Interviewer: The target is a PqqD family protein from Pleurocapsales: MSIKITTNQSTTYKISQNHLYSEIADEAVILDLESGVYYGLNSVGVDIWQWLQQPQTKEKLLDLILEEYEVTPEQAEQDLQSILREMQAAKLLEVSEEEILN

The starting nanobody, numbered sequentially along its chain, is: QLQLVESGGGLVQPGGSLRLSCEASGFTISDYDTGWYRQAPGKQRELVAFIYLFGSTNYADSVKGRFTISRDNAKNTVYLQMNSLRPEDTAIYYCAAEDLLEHILPFYWGKGTPVTVSS

Folding the sequences together gives this model.
């Protein structure tokens, strides 16, 4: 007999710790201290980075985006998903999930 | 495979309008900052207009108020509406897609679409 376990999850995102960060004007550069890889952020990326200094859900980030930018919710959600995916792939994020076992 | 294909260029009189299109294939355009550069003969390639996350835009000073960039994610396409065209807008226009986190070089370039503004 096999039992499927369904979980409800609440995902939060936060900037990981092992980087150097420097702003020049409204852009930024991030150096990953373990790999030596650097990344650039434009002013929009800086906003995301600053918000992610605290744990944030995707829903909260979307609210912040819609408050700051003139963009449709559909475009904002798609763009948010893209940048979160890229940041996670670059190991710039800590992602936490709360699981509820059934 | 992975491509950006520009279209909509041509010959137009001063004061006229053109709409350039750039369709991405093989990747999702919203995963990139996208926009347009141009290069006139004997000149350096220059940024014309870019669209970033959440609809943020950047325009060259020489085109502000005359050109409008937009993105249609459902069609995987970015557009450049060019109004009040001038002879100095004559150039080959290139679509580009740049990584969201890496800003060293554009990730992809199209082949370009020529625009000629002449009497």
């Amino acid at each position: 007999m096999s039992i499927k376990i369904t979980t409800n999850q609440s995902t939060t995102y936060k900037i990981s710790q092992n980087h150097l960060y420097s702003e020049i004007a409204d852009e930024a550069v991030i150096l990953d201290l373990e790999s030596g890889v650097y990344y650039g952020l434009n002013s929009v990326g800086v906003d995301i980075w600053q918000w992610l200094q605290q744990p944030q859900t995707k829903e909260k980030l979307l609210d912040l985006i819609l408050e700051e930018y003139e963009v449709t919710p559909e475009q904002a959600e798609q763009d948010l998903q893209s940048i979160l995916r890229e940041m996670q792939a670059a190991k710039l994020l800590e992602v936490s999930e709360e699981e509820i076992l059934n | 495979q992975l491509q950006l294909v520009e279209s909509g260029g041509g010959l137009v009189q001063p004061g006229g309008s053109l709409r350039l299109s750039c369709e991405a294939s093989g990747f999702t355009i919203s995963d990139y900052d996208t926009g347009w550069y141009r290069q006139a003969p004997g000149k350096q390639r220059e940024l014309v207009a870019f669209i970033y996350l959440f609809g943020s835009t950047n325009y060259a000073d020489s085109v502000k108020g005359r050109f409008t960039i937009s993105r249609d994610n459902a069609k995987n396409t970015v557009y450049l509406q060019m109004n009040s065209l001038r002879p100095e807008d004559t150039a080959i226009y290139y679509c580009a897609a740049e990584d969201l986190l890496e800003h060293i070089l554009p990730f992809y370039w199209g082949k370009g679409t020529p625009v000629t503004v002449s009497s």

All effects on binding, like the structures, are computed predictions rather than laboratory measurements.

Does L53G in the binder hurt or help binding?

Designer: It hurts badly in the prediction. L53, in CDR2, rests against the target's V44, D79 and I83, and the mutant has no reliable bound position. Glycine probably gives up useful hydrophobic contact and may also loosen the loop.

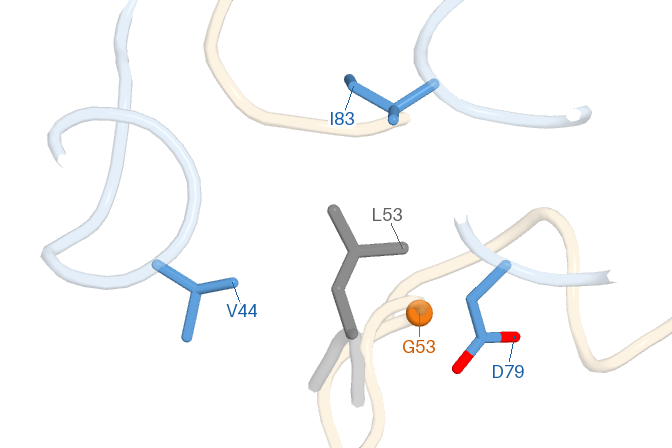
L53G overlaid on the earlier pose, with the old side chain gray, the new residue orange and target V44, D79 and I83 blue. The close-ups each come from a single predicted structure, whose polar contacts are dashed; the text goes by what most predictions agree on, which may be fewer bonds.

Interviewer: Where does E102G stand relative to the current lead, our starting design?

Designer: Far behind in predicted binding. E102, in CDR3, only grazes the target's Y39 and G40, yet the mutant cannot be placed with confidence. Such light contacts don't explain that, though glycine might make the loop too flexible.

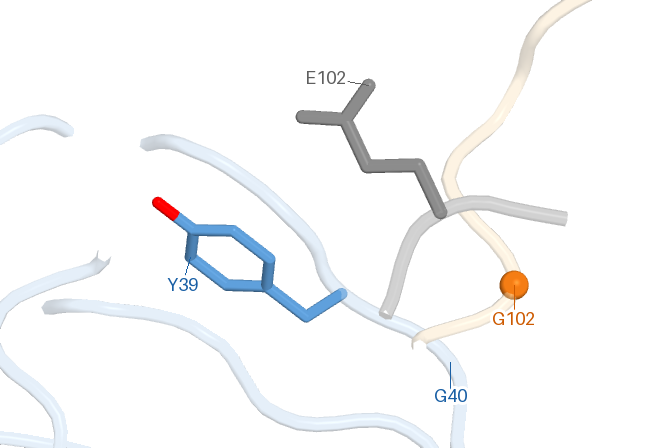
E102G beside target Y39 and G40.

Interviewer: Should G55Y be avoided?

Designer: No, it boosts predicted binding. G55, in CDR2, hardly reaches the target's V71 and D79, whereas tyrosine lies against V71 and Q75. Its ring seems to cover surface that glycine leaves open. This mutant becomes the current lead.

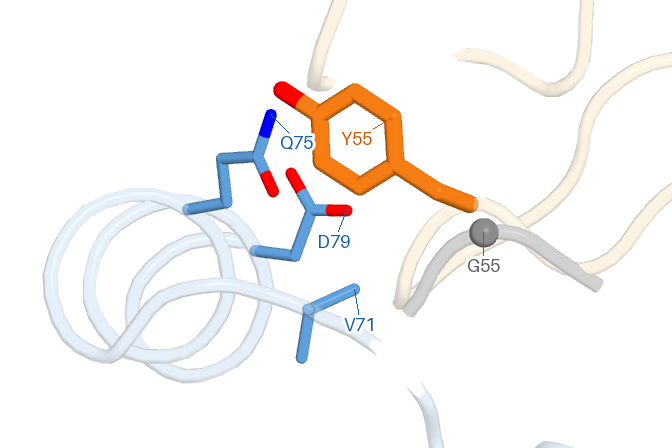
G55Y with target V71, Q75 and D79.

Interviewer: Would you expect F54Y to help the binder engage the target?

Designer: No, I expect it to hinder engagement severely. F54, in CDR2, nestles among the target's V44, I48, I65, Y69, A76, D79 and L80, and its backbone hydrogen-bonds to D79. With tyrosine, no convincing complex emerges. The added hydroxyl is probably too bulky or too polar for this largely hydrophobic pocket.

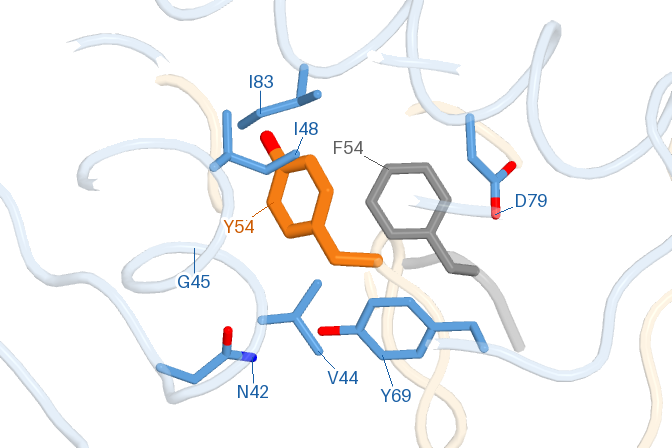
F54Y overlaid on the earlier pose, near target V44, I48, Y69 and D79.

Interviewer: Does S56K+E102S hurt or help?

Designer: It helps predicted binding. In CDR2, S56 only brushes the target's V44 and Y69, while lysine lays its long chain against both and hydrogen-bonds to target S43. Binder position 102 stays peripheral, now skimming target Y38 and G40, and binder D33 gains a hydrogen bond to target N42. Neither mutation can be credited alone, and both join the current lead.

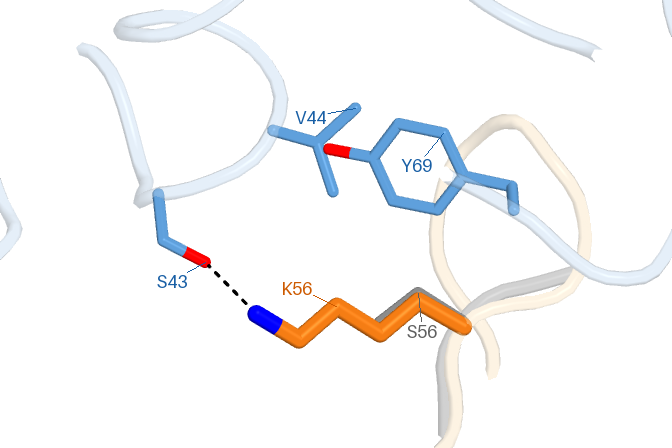
S56K with target S43, V44 and Y69.

Interviewer: Where does F54L stand against that lead?

Designer: Behind it in modelled binding. Leucine keeps the backbone hydrogen bond and contacts with target V44, I65, Y69 and D79, and adds I83, but loses I48, A76 and L80. It probably fills the pocket less fully. Binder L53, L100 and L101 also lose contact with target V44, S82 and I83 respectively, although L101 picks up target L92.

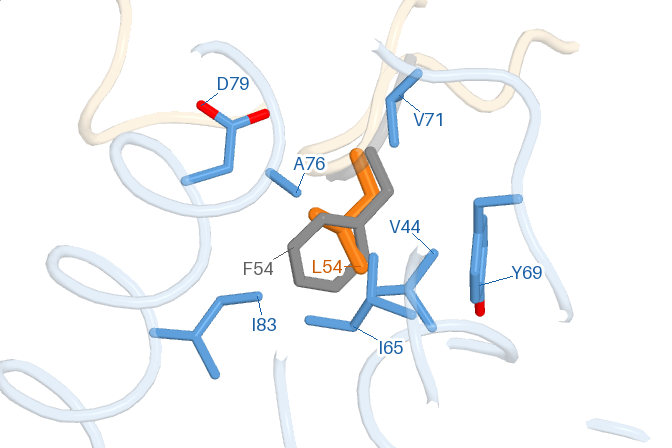
F54L among target V44, I65, Y69, D79 and I83.

Interviewer: Should F54Y be avoided now that the lead carries S56K+E102S?

Designer: Yes, predicted binding drops sharply again. Phenylalanine still fills the same pocket, and the tyrosine mutant again has no dependable placement. The added mutations apparently do not make the hydroxyl acceptable.

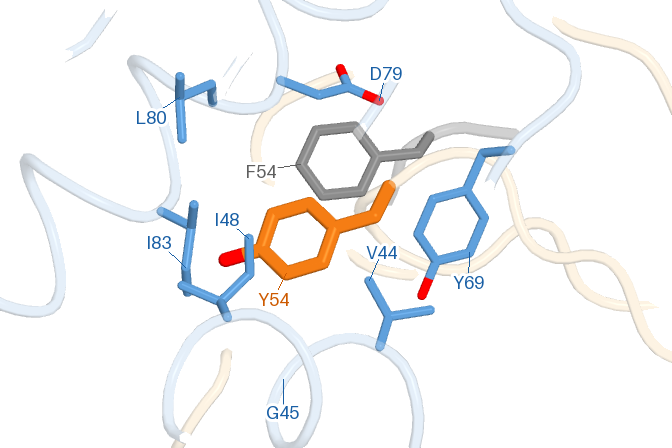
F54Y overlaid on the earlier pose, near target V44, I48, Y69 and L80.

Interviewer: Would you expect I104P to help engagement?

Designer: Yes, it is predicted to help. I104, in CDR3, just grazes target Y38, and proline makes no lasting contact. However, the neighbouring binder residue H103 gains packing and a hydrogen bond with target E27, plus a backbone-to-backbone hydrogen bond with target G40, while binder L101 loses touch with target I83. Proline restricts the backbone, so it may hold the loop in a useful shape. It joins the current lead.

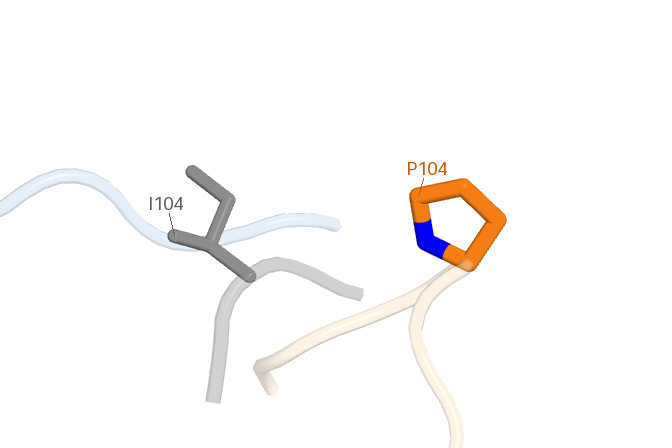
I104P with the old binder overlaid on the new pose and no target residue near enough to draw.

Interviewer: Does L101Q+H103T hurt or help?

Designer: It hurts predicted binding greatly. In CDR3, L101 sits against target Y39, E86 and M87, while H103 contacts target E27, L41 and N42. Both pair their backbones with target G40. The mutant has no trustworthy bound arrangement. Losing a hydrophobic side chain and a hydrogen-bonding ring could each matter, but this pair cannot separate them.

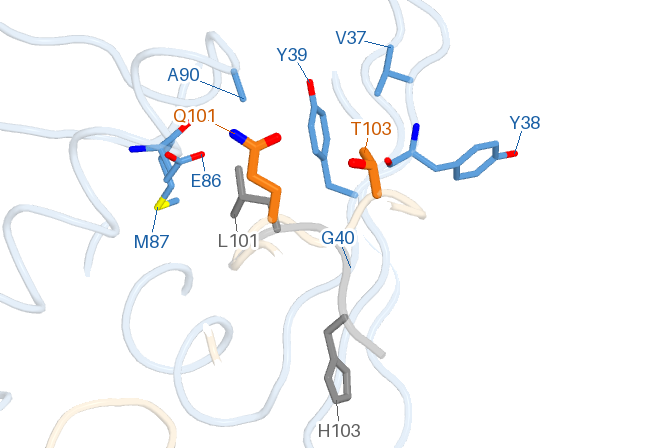
L101Q+H103T overlaid on the earlier pose, near target Y39, G40, E86 and M87.

Interviewer: Where does Y52W stand relative to the current lead?

Designer: About level in predicted binding. Y52, in CDR2, lightly touches target N42, V44 and D79. The larger tryptophan settles against N42 and V44, but the extra contact brings no clear benefit, so tyrosine stays.

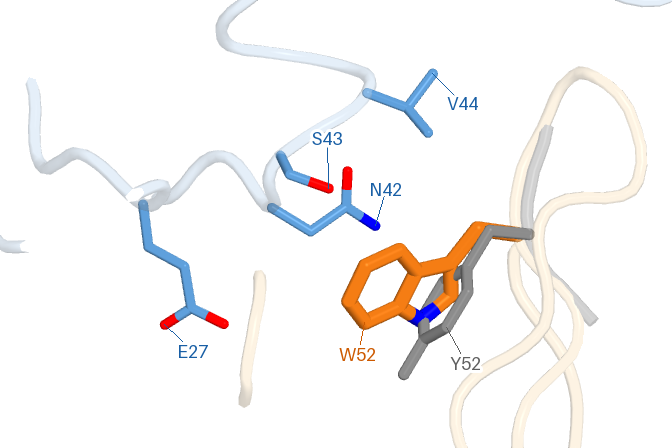
Y52W with target E27, N42, S43 and V44.

Interviewer: Should Y55T+K56M be avoided?

Designer: Yes, computed binding falls steeply. Threonine only skims target E70, V71, Q75 and D79, where tyrosine rests on V71 and Q75. Methionine keeps lysine's contacts with target V44 and Y69 but loses the hydrogen bond to S43. The binder's framework also loses R71's salt bridge to target D79 and N73's hydrogen bond to target Q78, and binder H103 loses its hydrogen bond to target E27. Either mutation, or both, could be responsible.

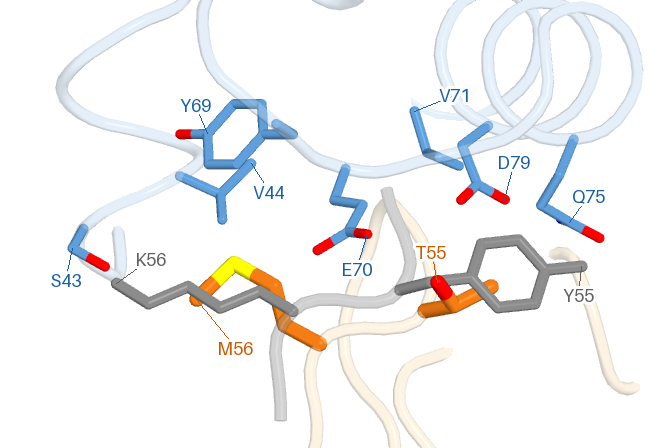
Y55T+K56M with target S43, V44, Y69, V71 and Q75.

Interviewer: Would you expect L101N to help engagement?

Designer: No, I expect it to hinder engagement greatly. Leucine's packing against target Y39, E86 and M87 and its backbone bond to G40 give way to faint contact with Y39 and G40. Binder H103 also loses its hold on target E27 and G40. A small polar amide seems a poor match for this patch.

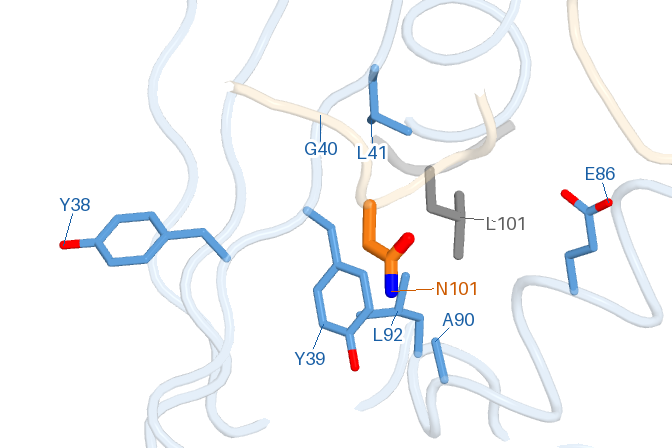
L101N near target Y39, G40, L41 and E86.

Interviewer: Does L101I hurt or help?

Designer: It hurts in the prediction. Isoleucine still meets target Y39, E86 and M87 and adds L41, but the backbone bond to G40 disappears, as do binder H103's links to target E27 and G40. Branching next to the backbone may disturb that pairing, so hydrophobicity alone seems insufficient.

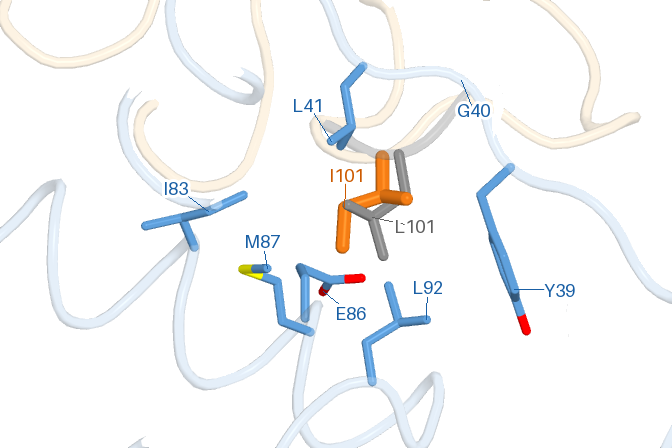
L101I with target Y39, G40, L41, E86 and M87.

Interviewer: Where does F54L stand now that the current lead includes I104P?

Designer: Roughly level in predicted binding. Leucine again trades target I48, A76 and L80 for I83. Binder Y52 gains contact with target V44, and binder L101 with target L92. This time no contacts are lost elsewhere, which may explain why the same mutation fares differently. The lead keeps F54.

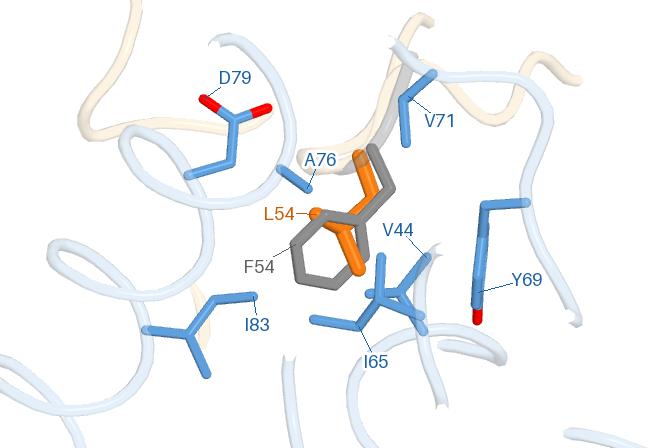
F54L beside target V44, I65, Y69, A76 and I83.

Interviewer: Should L101F be avoided?

Designer: Yes, predicted binding drops a long way. Phenylalanine retains leucine's contacts and adds target L41 and L92. But binder L100 comes away from target S82, binder H103 loses its backbone bond to target G40, and binder D99 ends up near target E86, another negative charge. The bulkier ring probably gains its contacts by displacing the rest of the loop.

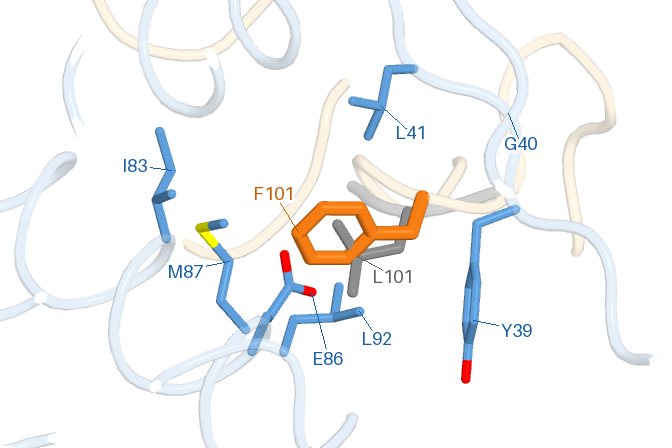
L101F with target Y39, L41, E86, M87 and L92.

Interviewer: Would you expect L53N to help engagement?

Designer: No, it is predicted to hinder it. In the current lead, leucine lies against target D79 and I83. Asparagine replaces that packing with a hydrogen bond to the backbone of D79, apparently a poor exchange. Together with the glycine result, this suggests the position needs nonpolar bulk.

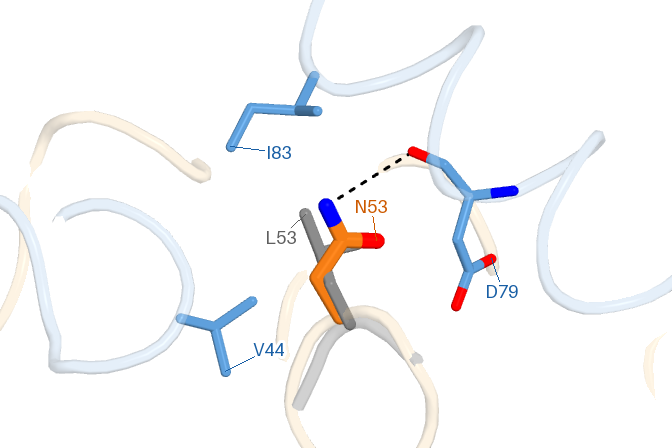
L53N with target V44, D79 and I83.

Interviewer: Does H103N hurt or help?

Designer: It hurts modelled binding. Histidine fits against target E27, L41 and N42 and hydrogen-bonds to E27 and the backbone of G40. Asparagine merely brushes target Y38 and G40. It can form hydrogen bonds too, but probably lacks the ring's reach and packing surface.

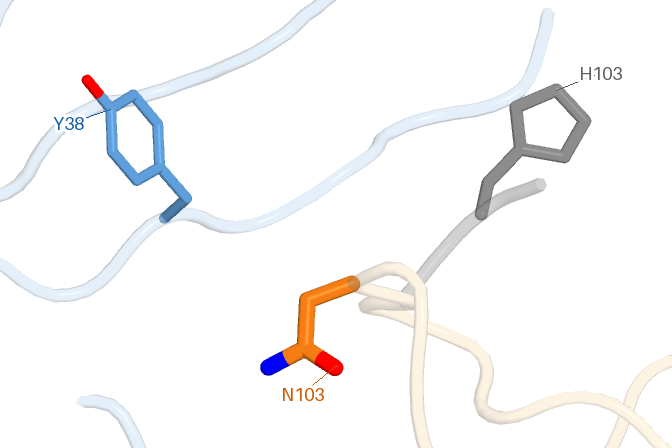
H103N near target Y38, with the old binder overlaid on the new pose.

Interviewer: Which design is best overall?

Designer: The one carrying G55Y+S56K+E102S+I104P. Its predicted binding is far better than the starting design's, and its interface is modelled with confidence.

Its sequence is: QLQLVESGGGLVQPGGSLRLSCEASGFTISDYDTGWYRQAPGKQRELVAFIYLFYKTNYADSVKGRFTISRDNAKNTVYLQMNSLRPEDTAIYYCAAEDLLSHPLPFYWGKGTPVTVSS

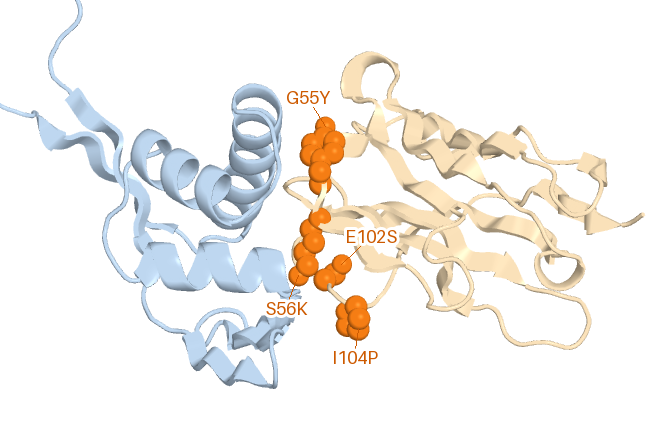
The whole final complex, with the target pale blue, the binder pale orange and side chains that differ from the start as orange spheres.

Interviewer: What does this target want from a binder?

Designer: The predictions favor well-fitted hydrophobic side chains on two loops. In CDR2, that means leucine at 53 against target D79 and I83, and phenylalanine at 54 in the pocket between the target's helices, where leucine at best draws level. Beside them, tyrosine at 55 covers target V71 and Q75. Lysine at 56, favored together with serine at 102, combines packing with a hydrogen bond to target S43.

In CDR3, they favor leucine at 101 against target Y39, E86 and M87, and histidine at 103 reaching target E27. The binder's backbone from 101 to 103 pairs with the target's strand at G40, apparently helped by proline at 104. Polar contacts surround these anchors, including salt bridges from binder D31 and R71 to target R85 and D79, though no mutant changes those two positions.

The predictions argue against tyrosine at binder position 54, glycine at 53 or 102, asparagine at 53, 101 or 103, and isoleucine or phenylalanine at 101. They favor side chains that fit their own patch while leaving the neighbouring hydrogen bonds intact.